# Reading a minibinder interface on a DUF4469 domain-containing protein

The binder covers a patch of strands and loops on the target, a bacterial DUF4469 domain-containing protein. This surface combines both chain ends, a few nonpolar side chains and several charged ones. The binder, 94 residues long, lays two helices across it.

Target sequence: MEKRVKKRYDIDVPAAGGTFSKTFELEKTVVKVHGILFTSDRDDLMFYRGSAKVELNRDELFPENYETKLLMSGLNVSPNERYFNLGGVQPGNFKLKVDYKDTPDTRLQFVPYRISIYLDLETIS

Starting binder sequence: SLPLKIIDQTTVILTTTLKNIILSAQKKTHDIIKQNPKQLSEQQKQQLKRRVETTMKKILKIIDLVAKIDDKIYEKVSKPVKKLEKKLGIHHHN

Structure prediction before any mutation:
Amino acid sequence: MEKRVKKRYDIDVPAAGGTFSKTFELEKTVVKVHGILFTSDRDDLMFYRGSAKVELNRDELFPENYETKLLMSGLNVSPNERYFNLGGVQPGNFKLKVDYKDTPDTRLQFVPYRISIYLDLETIS
Amino acid sequence: SLPLKIIDQTTVILTTTLKNIILSAQKKTHDIIKQNPKQLSEQQKQQLKRRVETTMKKILKIIDLVAKIDDKIYEKVSKPVKKLEKKLGIHHHN
């Protein structure tokens, strides 16, 4: 039977102005990817400085320099409505590639931070 | 590039088809158990569930193999295909 689960993937941003890339392997029980949510231990840095290219199965979900603020949510949003709706895309080869870029911004002093990418998944139970 | 996207699309079709087989088997077994609650012993219900679980495990191994083959094919094919496209494509037109 199918169920909905959330999965977290982390990228550390140890230095200002870099591109930090990871490829994450989804579990093979994943049937559909319904949503994506970007969070951070420093939401202010990610909001003003962050952009990401996101690919699933080598298919571009979000282009290079896509601002991560567009994939964030707020405190007054219902927990189950915080995710950007992907419409139930197929995992394909089960590879999620994220190229996160930190772009310097004079409004904020850089400190090392972590971004977290959550997927709202439909899986075979 | 279109030739490389065919690899991506093929993998999606294969893994989706295999998952649909699992989901169909699970649904069929669930429906049989639900529609015959008094006609099936507890042992018969467990046997049906175990058969679906065994089938699911076998198909998940095939899905894992498809994903691994996809990686190997893309790795071997992407460089030559991109090189050929460069020779024939926009980068060499001008």

Binder helix 1 runs from target R58, past target F94 and I124, to the target's termini. Helix 2 meets target K28 and F94 and returns to R58.

All structures and outcomes here are computed, and none has been confirmed by experiment. Each variant is compared with the parent sequence, meaning the best design so far, and every mutation is in the binder.

## 1. I63->Y

At first look, I63->Y seems to hurt predicted binding badly. Binder I63, on helix 2, rests against target K28 and F94. With tyrosine there, the binder has no reliable modelled placement. A plausible reading is that this spot suits a compact nonpolar side chain and lacks room for a ring.

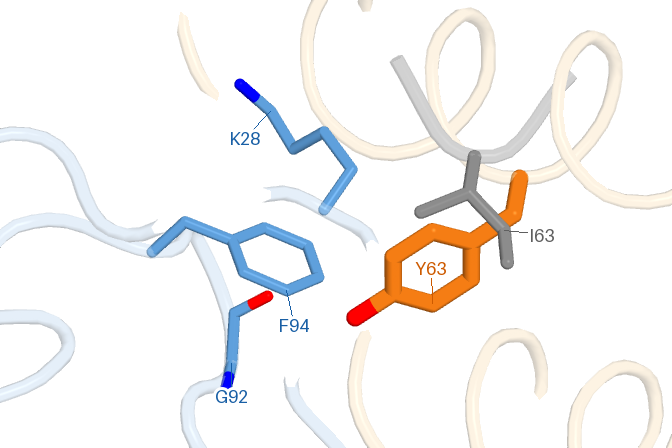
I63->Y overlaid on the parent's pose, with the old side chain gray, the new one orange, and target K28, G92 and F94 blue. In every panel, a dashed line is a polar contact in that particular model; only those that persist from model to model count as bonds in the text.

## 2. L60->N and I63->M

Relative to the parent sequence, L60->N with I63->M is predicted to bind far worse. Binder L60 lies against target K28 and T29, one turn from binder I63. The variant finds no dependable pose. Asparagine removes nonpolar surface and methionine changes its shape, so either could loosen the packing.

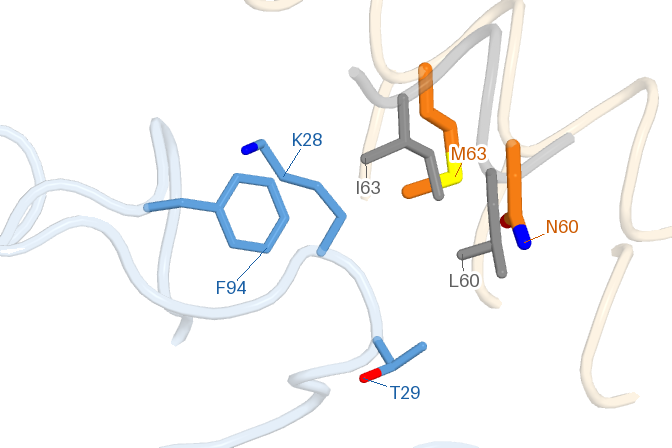
L60->N and I63->M overlaid on the parent's pose, with target K28, T29 and F94.

## 3. Y74->N

For Y74->N versus the parent sequence, the computed result is far worse. Binder Y74, on helix 2, leans on target R58, and without it the docking becomes uncertain. An aromatic ring offers arginine a broad, flat surface that a small amide probably cannot replace.

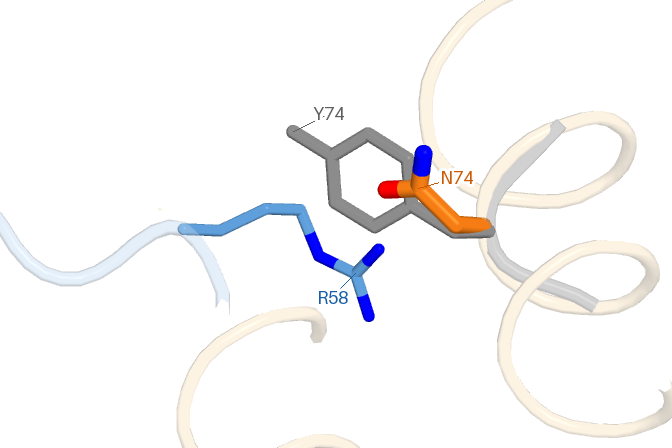
Y74->N beside target R58.

## 4. D8->Q

D8->Q appears to weaken modelled binding severely. On helix 1, binder D8 makes a backbone hydrogen bond to target N57 and nestles against target R58, forming a salt bridge. Glutamine is neutral and one carbon longer. The extra reach may fit poorly, though there is no trustworthy pose to check.

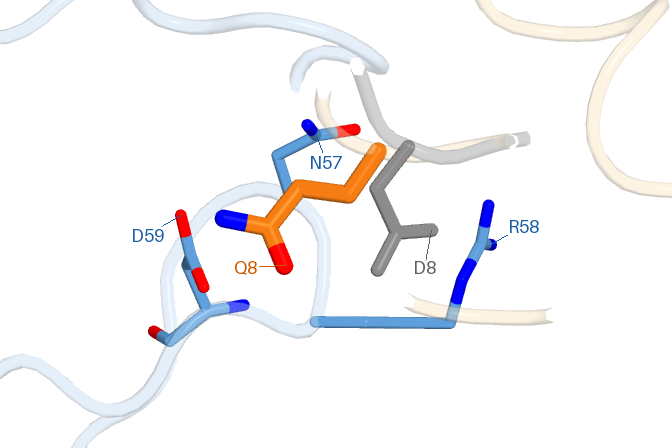
D8->Q overlaid on the parent's pose, with target N57, R58 and D59.

## 5. K19->Y and I63->W

Compared with the parent sequence, K19->Y with I63->W is expected to bind much worse. Binder K19, on helix 1, hydrogen bonds to the backbone of target V30 and touches target V30, V31, F94 and I124. The variant cannot be placed with confidence. Crowding at binder position 63 would echo variant 1, but the two mutations are not separated.

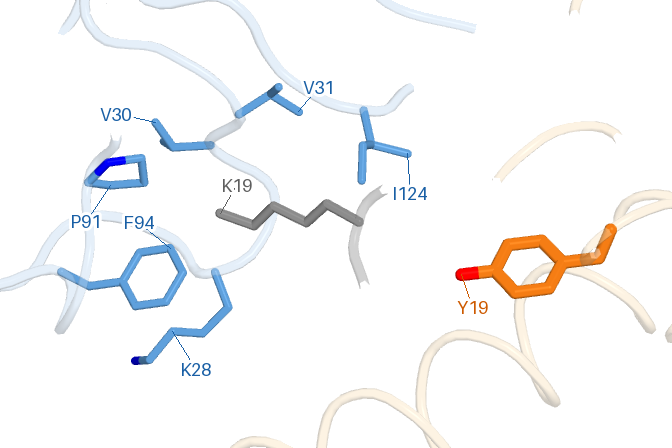
K19->Y overlaid on the parent's pose, with target residues including V30, V31, F94 and I124.

## 6. D8->Y

D8->Y against the parent sequence comes out far worse in the prediction. Tyrosine cannot keep the aspartate's salt bridge to target R58, and no convincing arrangement emerges. Together with the glutamine result, this suggests that the position dislikes longer side chains, loss of charge, or both.

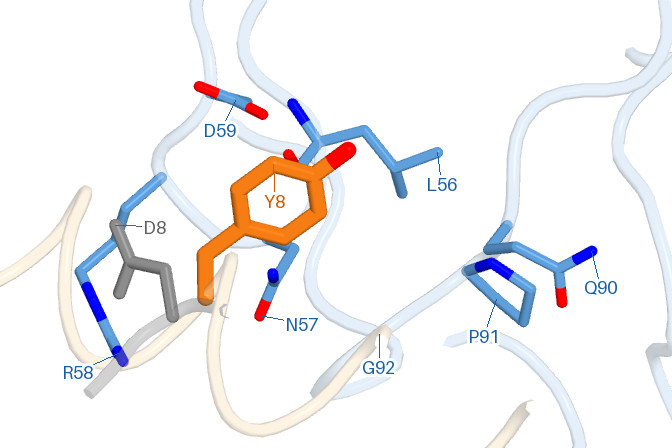
D8->Y overlaid on the parent's pose, with target residues including N57, R58, D59 and G92.

## 7. L23->N and Y74->W

On a quick reading, L23->N with Y74->W seems very damaging to predicted binding. Binder L23, on helix 1, contacts target E2 and I124, while binder Y74 contacts target R58. The new pose is unresolved. Asparagine may be too polar beside isoleucine, or tryptophan too bulky, so we cannot judge either alone.

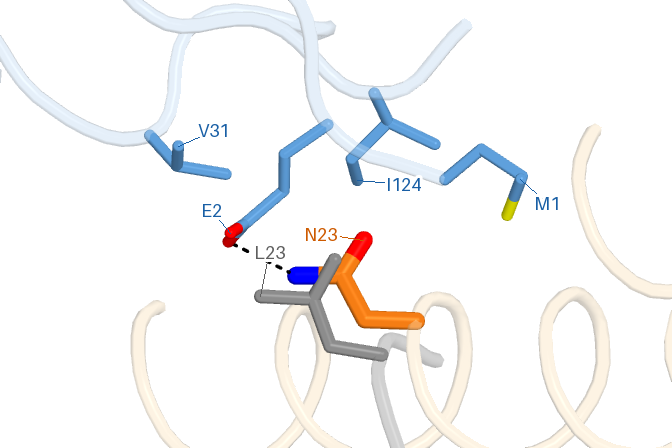
L23->N with target M1, E2, V31 and I124.

## 8. Q26->W and H30->I

Next to the parent sequence, Q26->W with H30->I is predicted to bind far more weakly. On helix 1, binder Q26 hydrogen bonds to the backbones of target M1 and S125, and binder H30 touches that methionine. No credible pose remains. Tryptophan cannot both donate and accept hydrogen bonds as an amide does, which may matter, though H30->I could also contribute.

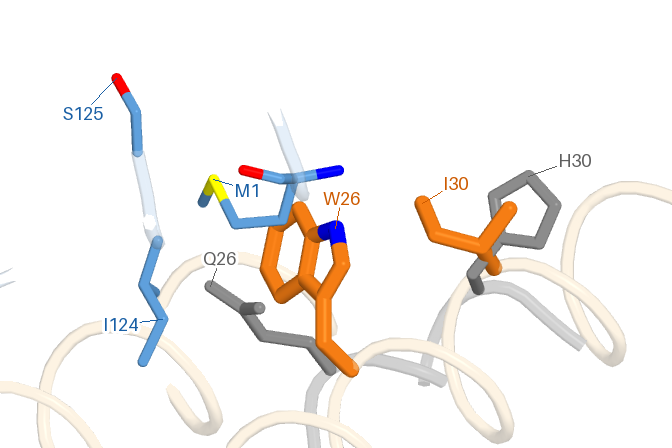
Q26->W and H30->I with target M1, I124 and S125.

## 9. L23->R

For L23->R versus the parent sequence, the computed verdict is worse. Leucine contacts target E2 and I124, whereas arginine forms a salt bridge with E2 and touches target V31. Binder A67 also gains contact with target N93. The new charge pair apparently fails to repay the lost nonpolar packing, perhaps because water competes for exposed charges.

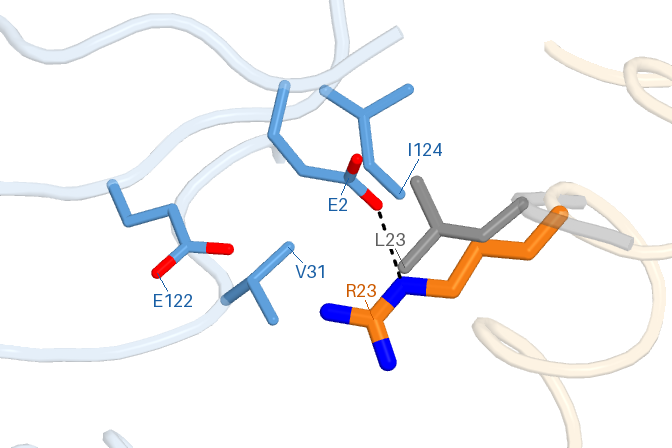
L23->R with target E2, V31, E122 and I124.

## 10. D70->S

D70->S seems to help predicted binding. On helix 2, binder D70 has a salt bridge to target R58 and a hydrogen bond to target N93. Serine instead hydrogen bonds to R58, while target N93 gains a hydrogen bond from binder D71 and contact with binder A67. The smaller side chain may let its neighbours settle against the target. D70->S is carried forward.

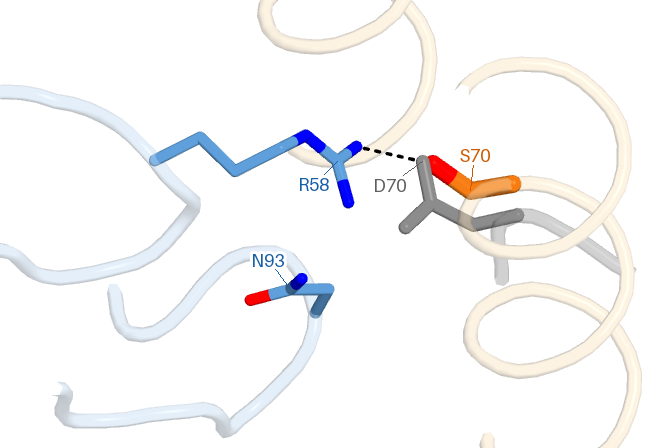
D70->S with target R58 and N93.

## 11. Y74->V

Relative to the new parent sequence, Y74->V is expected to bind far worse. Valine still touches target R58, but other contacts disappear: binder D8 with target N57, binder T11 with target G92, and binder A67 with target N93. The tyrosine ring may therefore help seat both helices.

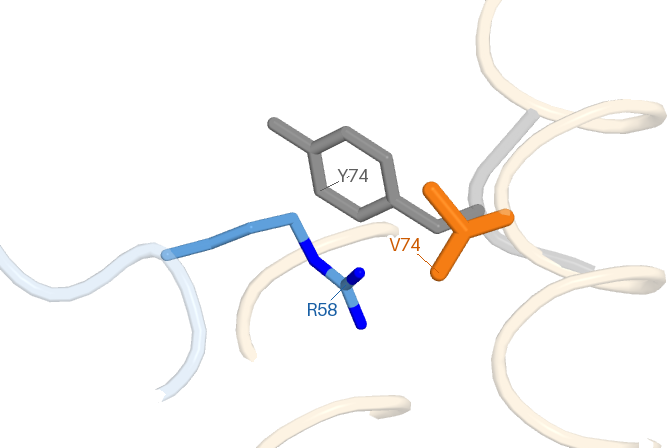
Y74->V beside target R58.

## 12. Y74->E

Y74->E against the parent sequence gives a far worse prediction. Ring packing gives way to a salt bridge with target R58. Binder V12 gains contact with target G92, and binder K19 bonds to the backbone of target K28. However, binder D8 loses its bond to target N57, and binder T11 leaves target G92 and N93. Charge pairing seems a poor substitute for the ring's shape.

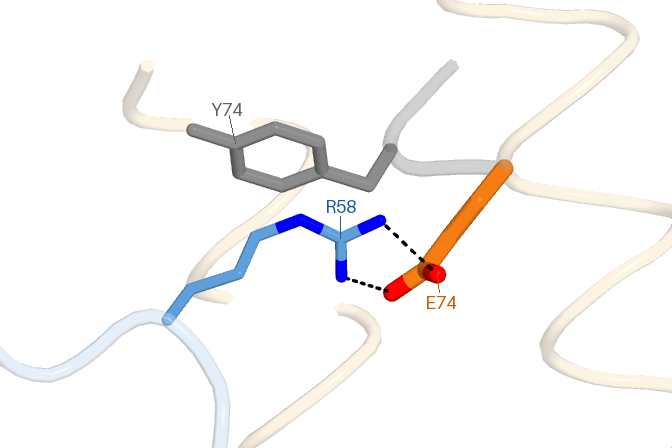
Y74->E beside target R58.

## 13. K19->M

K19->M appears to strengthen modelled binding. Methionine gives up lysine's contacts with target V30 and F94, keeps target V31 and I124, and adds target T29. Binder V12 now touches target G92, and binder T15 hydrogen bonds to that glycine's backbone, although binder D8 sits near the like-charged target D59. Removing a charge from largely nonpolar surroundings may explain the gain. K19->M joins the parent sequence.

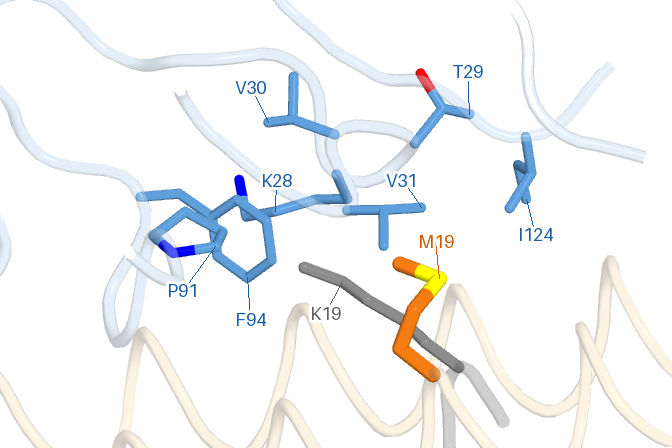
K19->M with target residues including T29, V30, V31, F94 and I124.

## 14. Y74->E

Compared with the parent sequence, which now carries M19, Y74->E is predicted to bind much worse. Replacing the ring that lies on target R58 leaves no reliable pose this time. The improvement on helix 1 evidently does not make the tyrosine dispensable.

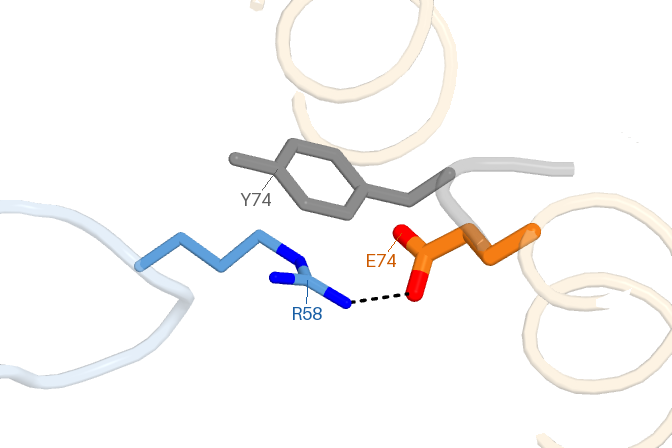
Y74->E beside target R58.

## 15. M56->K

For M56->K versus the parent sequence, the computed result is about equal. Binder M56, on helix 2, touches target I124. Lysine keeps that contact, presumably through its carbon chain, and adds a hydrogen bond to the backbone of target S125. That bond may merely replace one with water. The mutation is not kept.

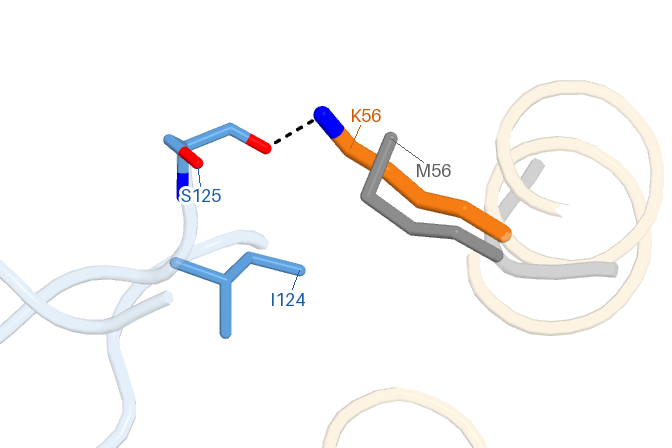
M56->K with target I124 and S125.

## 16. D8->N and M19->S

Taken together, D8->N and M19->S seem to improve predicted binding. Binder N8 keeps the backbone bond to target N57 and both touches and hydrogen bonds to target R58 and D59. It gives up a salt bridge but plausibly relieves repulsion from D59. Unlike glutamine or tyrosine, it also preserves aspartate's size.

Binder S19 only grazes target V31 and I124. Binder L23 loses contact with that valine, and binder M56 and L60 with that isoleucine. The contacts make N8 a tempting explanation, but neither mutation is tested alone. Both are carried forward.

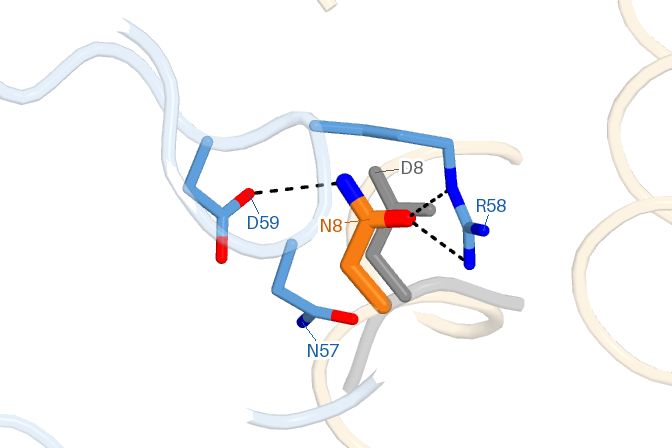
D8->N with target N57, R58 and D59.

## 17. S70->T and Y74->E

Relative to the updated parent sequence, S70->T with Y74->E is expected to bind worse. Serine's hydrogen bond to target R58 is lost, and threonine hardly reaches that residue. Binder E74 still lies against the arginine, and binder T11 gains a hydrogen bond to it. Losing the ring probably costs something again, but the share due to S70->T is unknown.

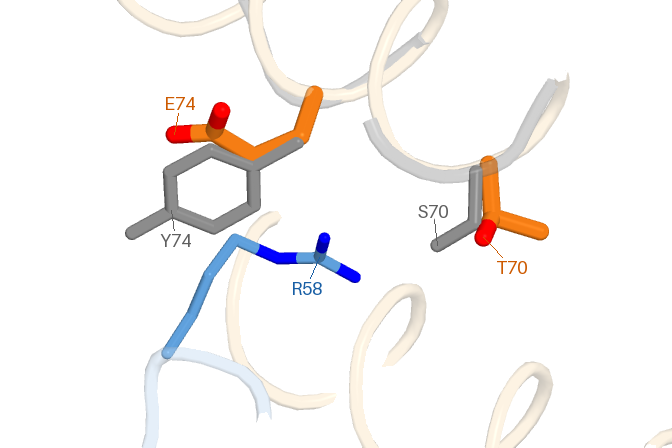
S70->T and Y74->E around target R58.

## 18. V81->I

V81->I against the parent sequence is roughly equivalent in the prediction. Neither side chain at this helix 2 position makes lasting contact with the target, so one extra carbon probably changes little at the interface. The parent sequence keeps valine.

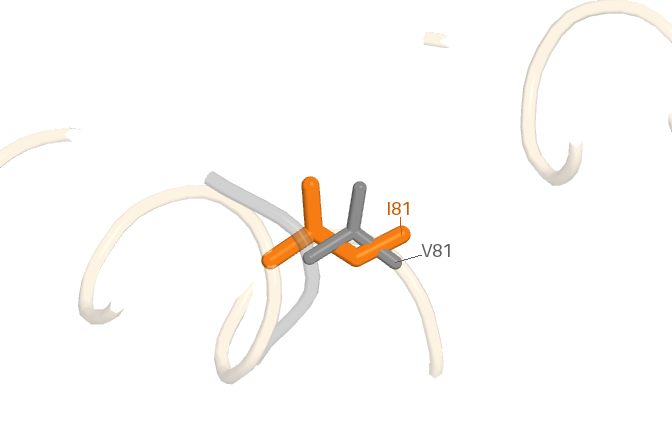
V81->I, with no target residue near enough to draw.

## 19. Y74->D and N94->E

Y74->D with N94->E seems to reduce modelled binding sharply. Binder N94, in the terminal loop, only brushes target E55 and R58, whereas binder Y74 rests on that arginine. The variant has no dependable placement. Loss of the ring fits the earlier results, although an added negative charge near target E55 could also hurt.

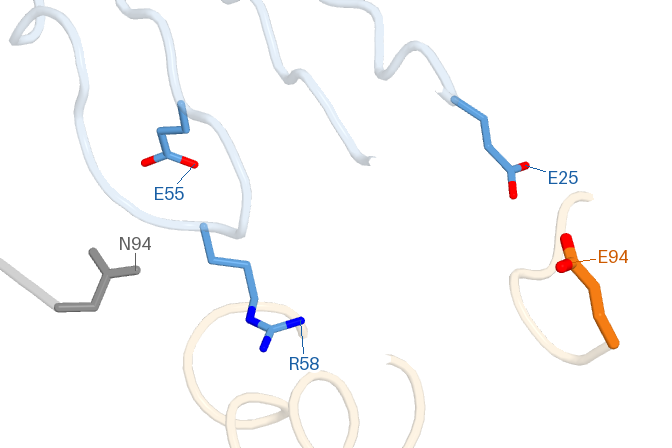
N94->E overlaid on the parent's pose, with target E25, E55 and R58.

## The best design

Variant 16 is the best overall. It differs from the start by D8->N, K19->S and D70->S, has a confidently modelled interface, and is predicted to bind far better.

Final binder sequence: SLPLKIINQTTVILTTTLSNIILSAQKKTHDIIKQNPKQLSEQQKQQLKRRVETTMKKILKIIDLVAKISDKIYEKVSKPVKKLEKKLGIHHHN

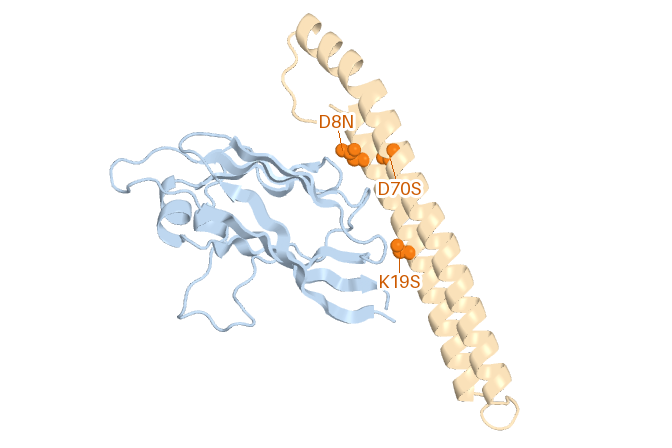
The whole final complex, with the target pale blue, the binder pale orange, and side chains that differ from the start as orange spheres.

## What this target wants from a binder

Around target R58, the predictions favor tyrosine at binder position 74, a small hydrogen-bonding serine at 70, and a short polar side chain at 8. Asparagine there can engage both target R58 and D59, while binder D71 supplies salt bridges to target R58 and K95.

Along target K28, F94 and I124, they favor keeping the aliphatic binder residues L23, L60 and I63. Binder Q26 bridges the target's termini, though it and L60 are changed only in paired mutations. At binder position 19, uncharged methionine is preferred to lysine, and serine works alongside N8.

The predictions argue against small or acidic replacements at binder position 74, longer side chains at 8, aromatic rings at 63, and polar or charged residues at 23. On this surface, a new salt bridge is not expected to pay for disturbing packing that already fits.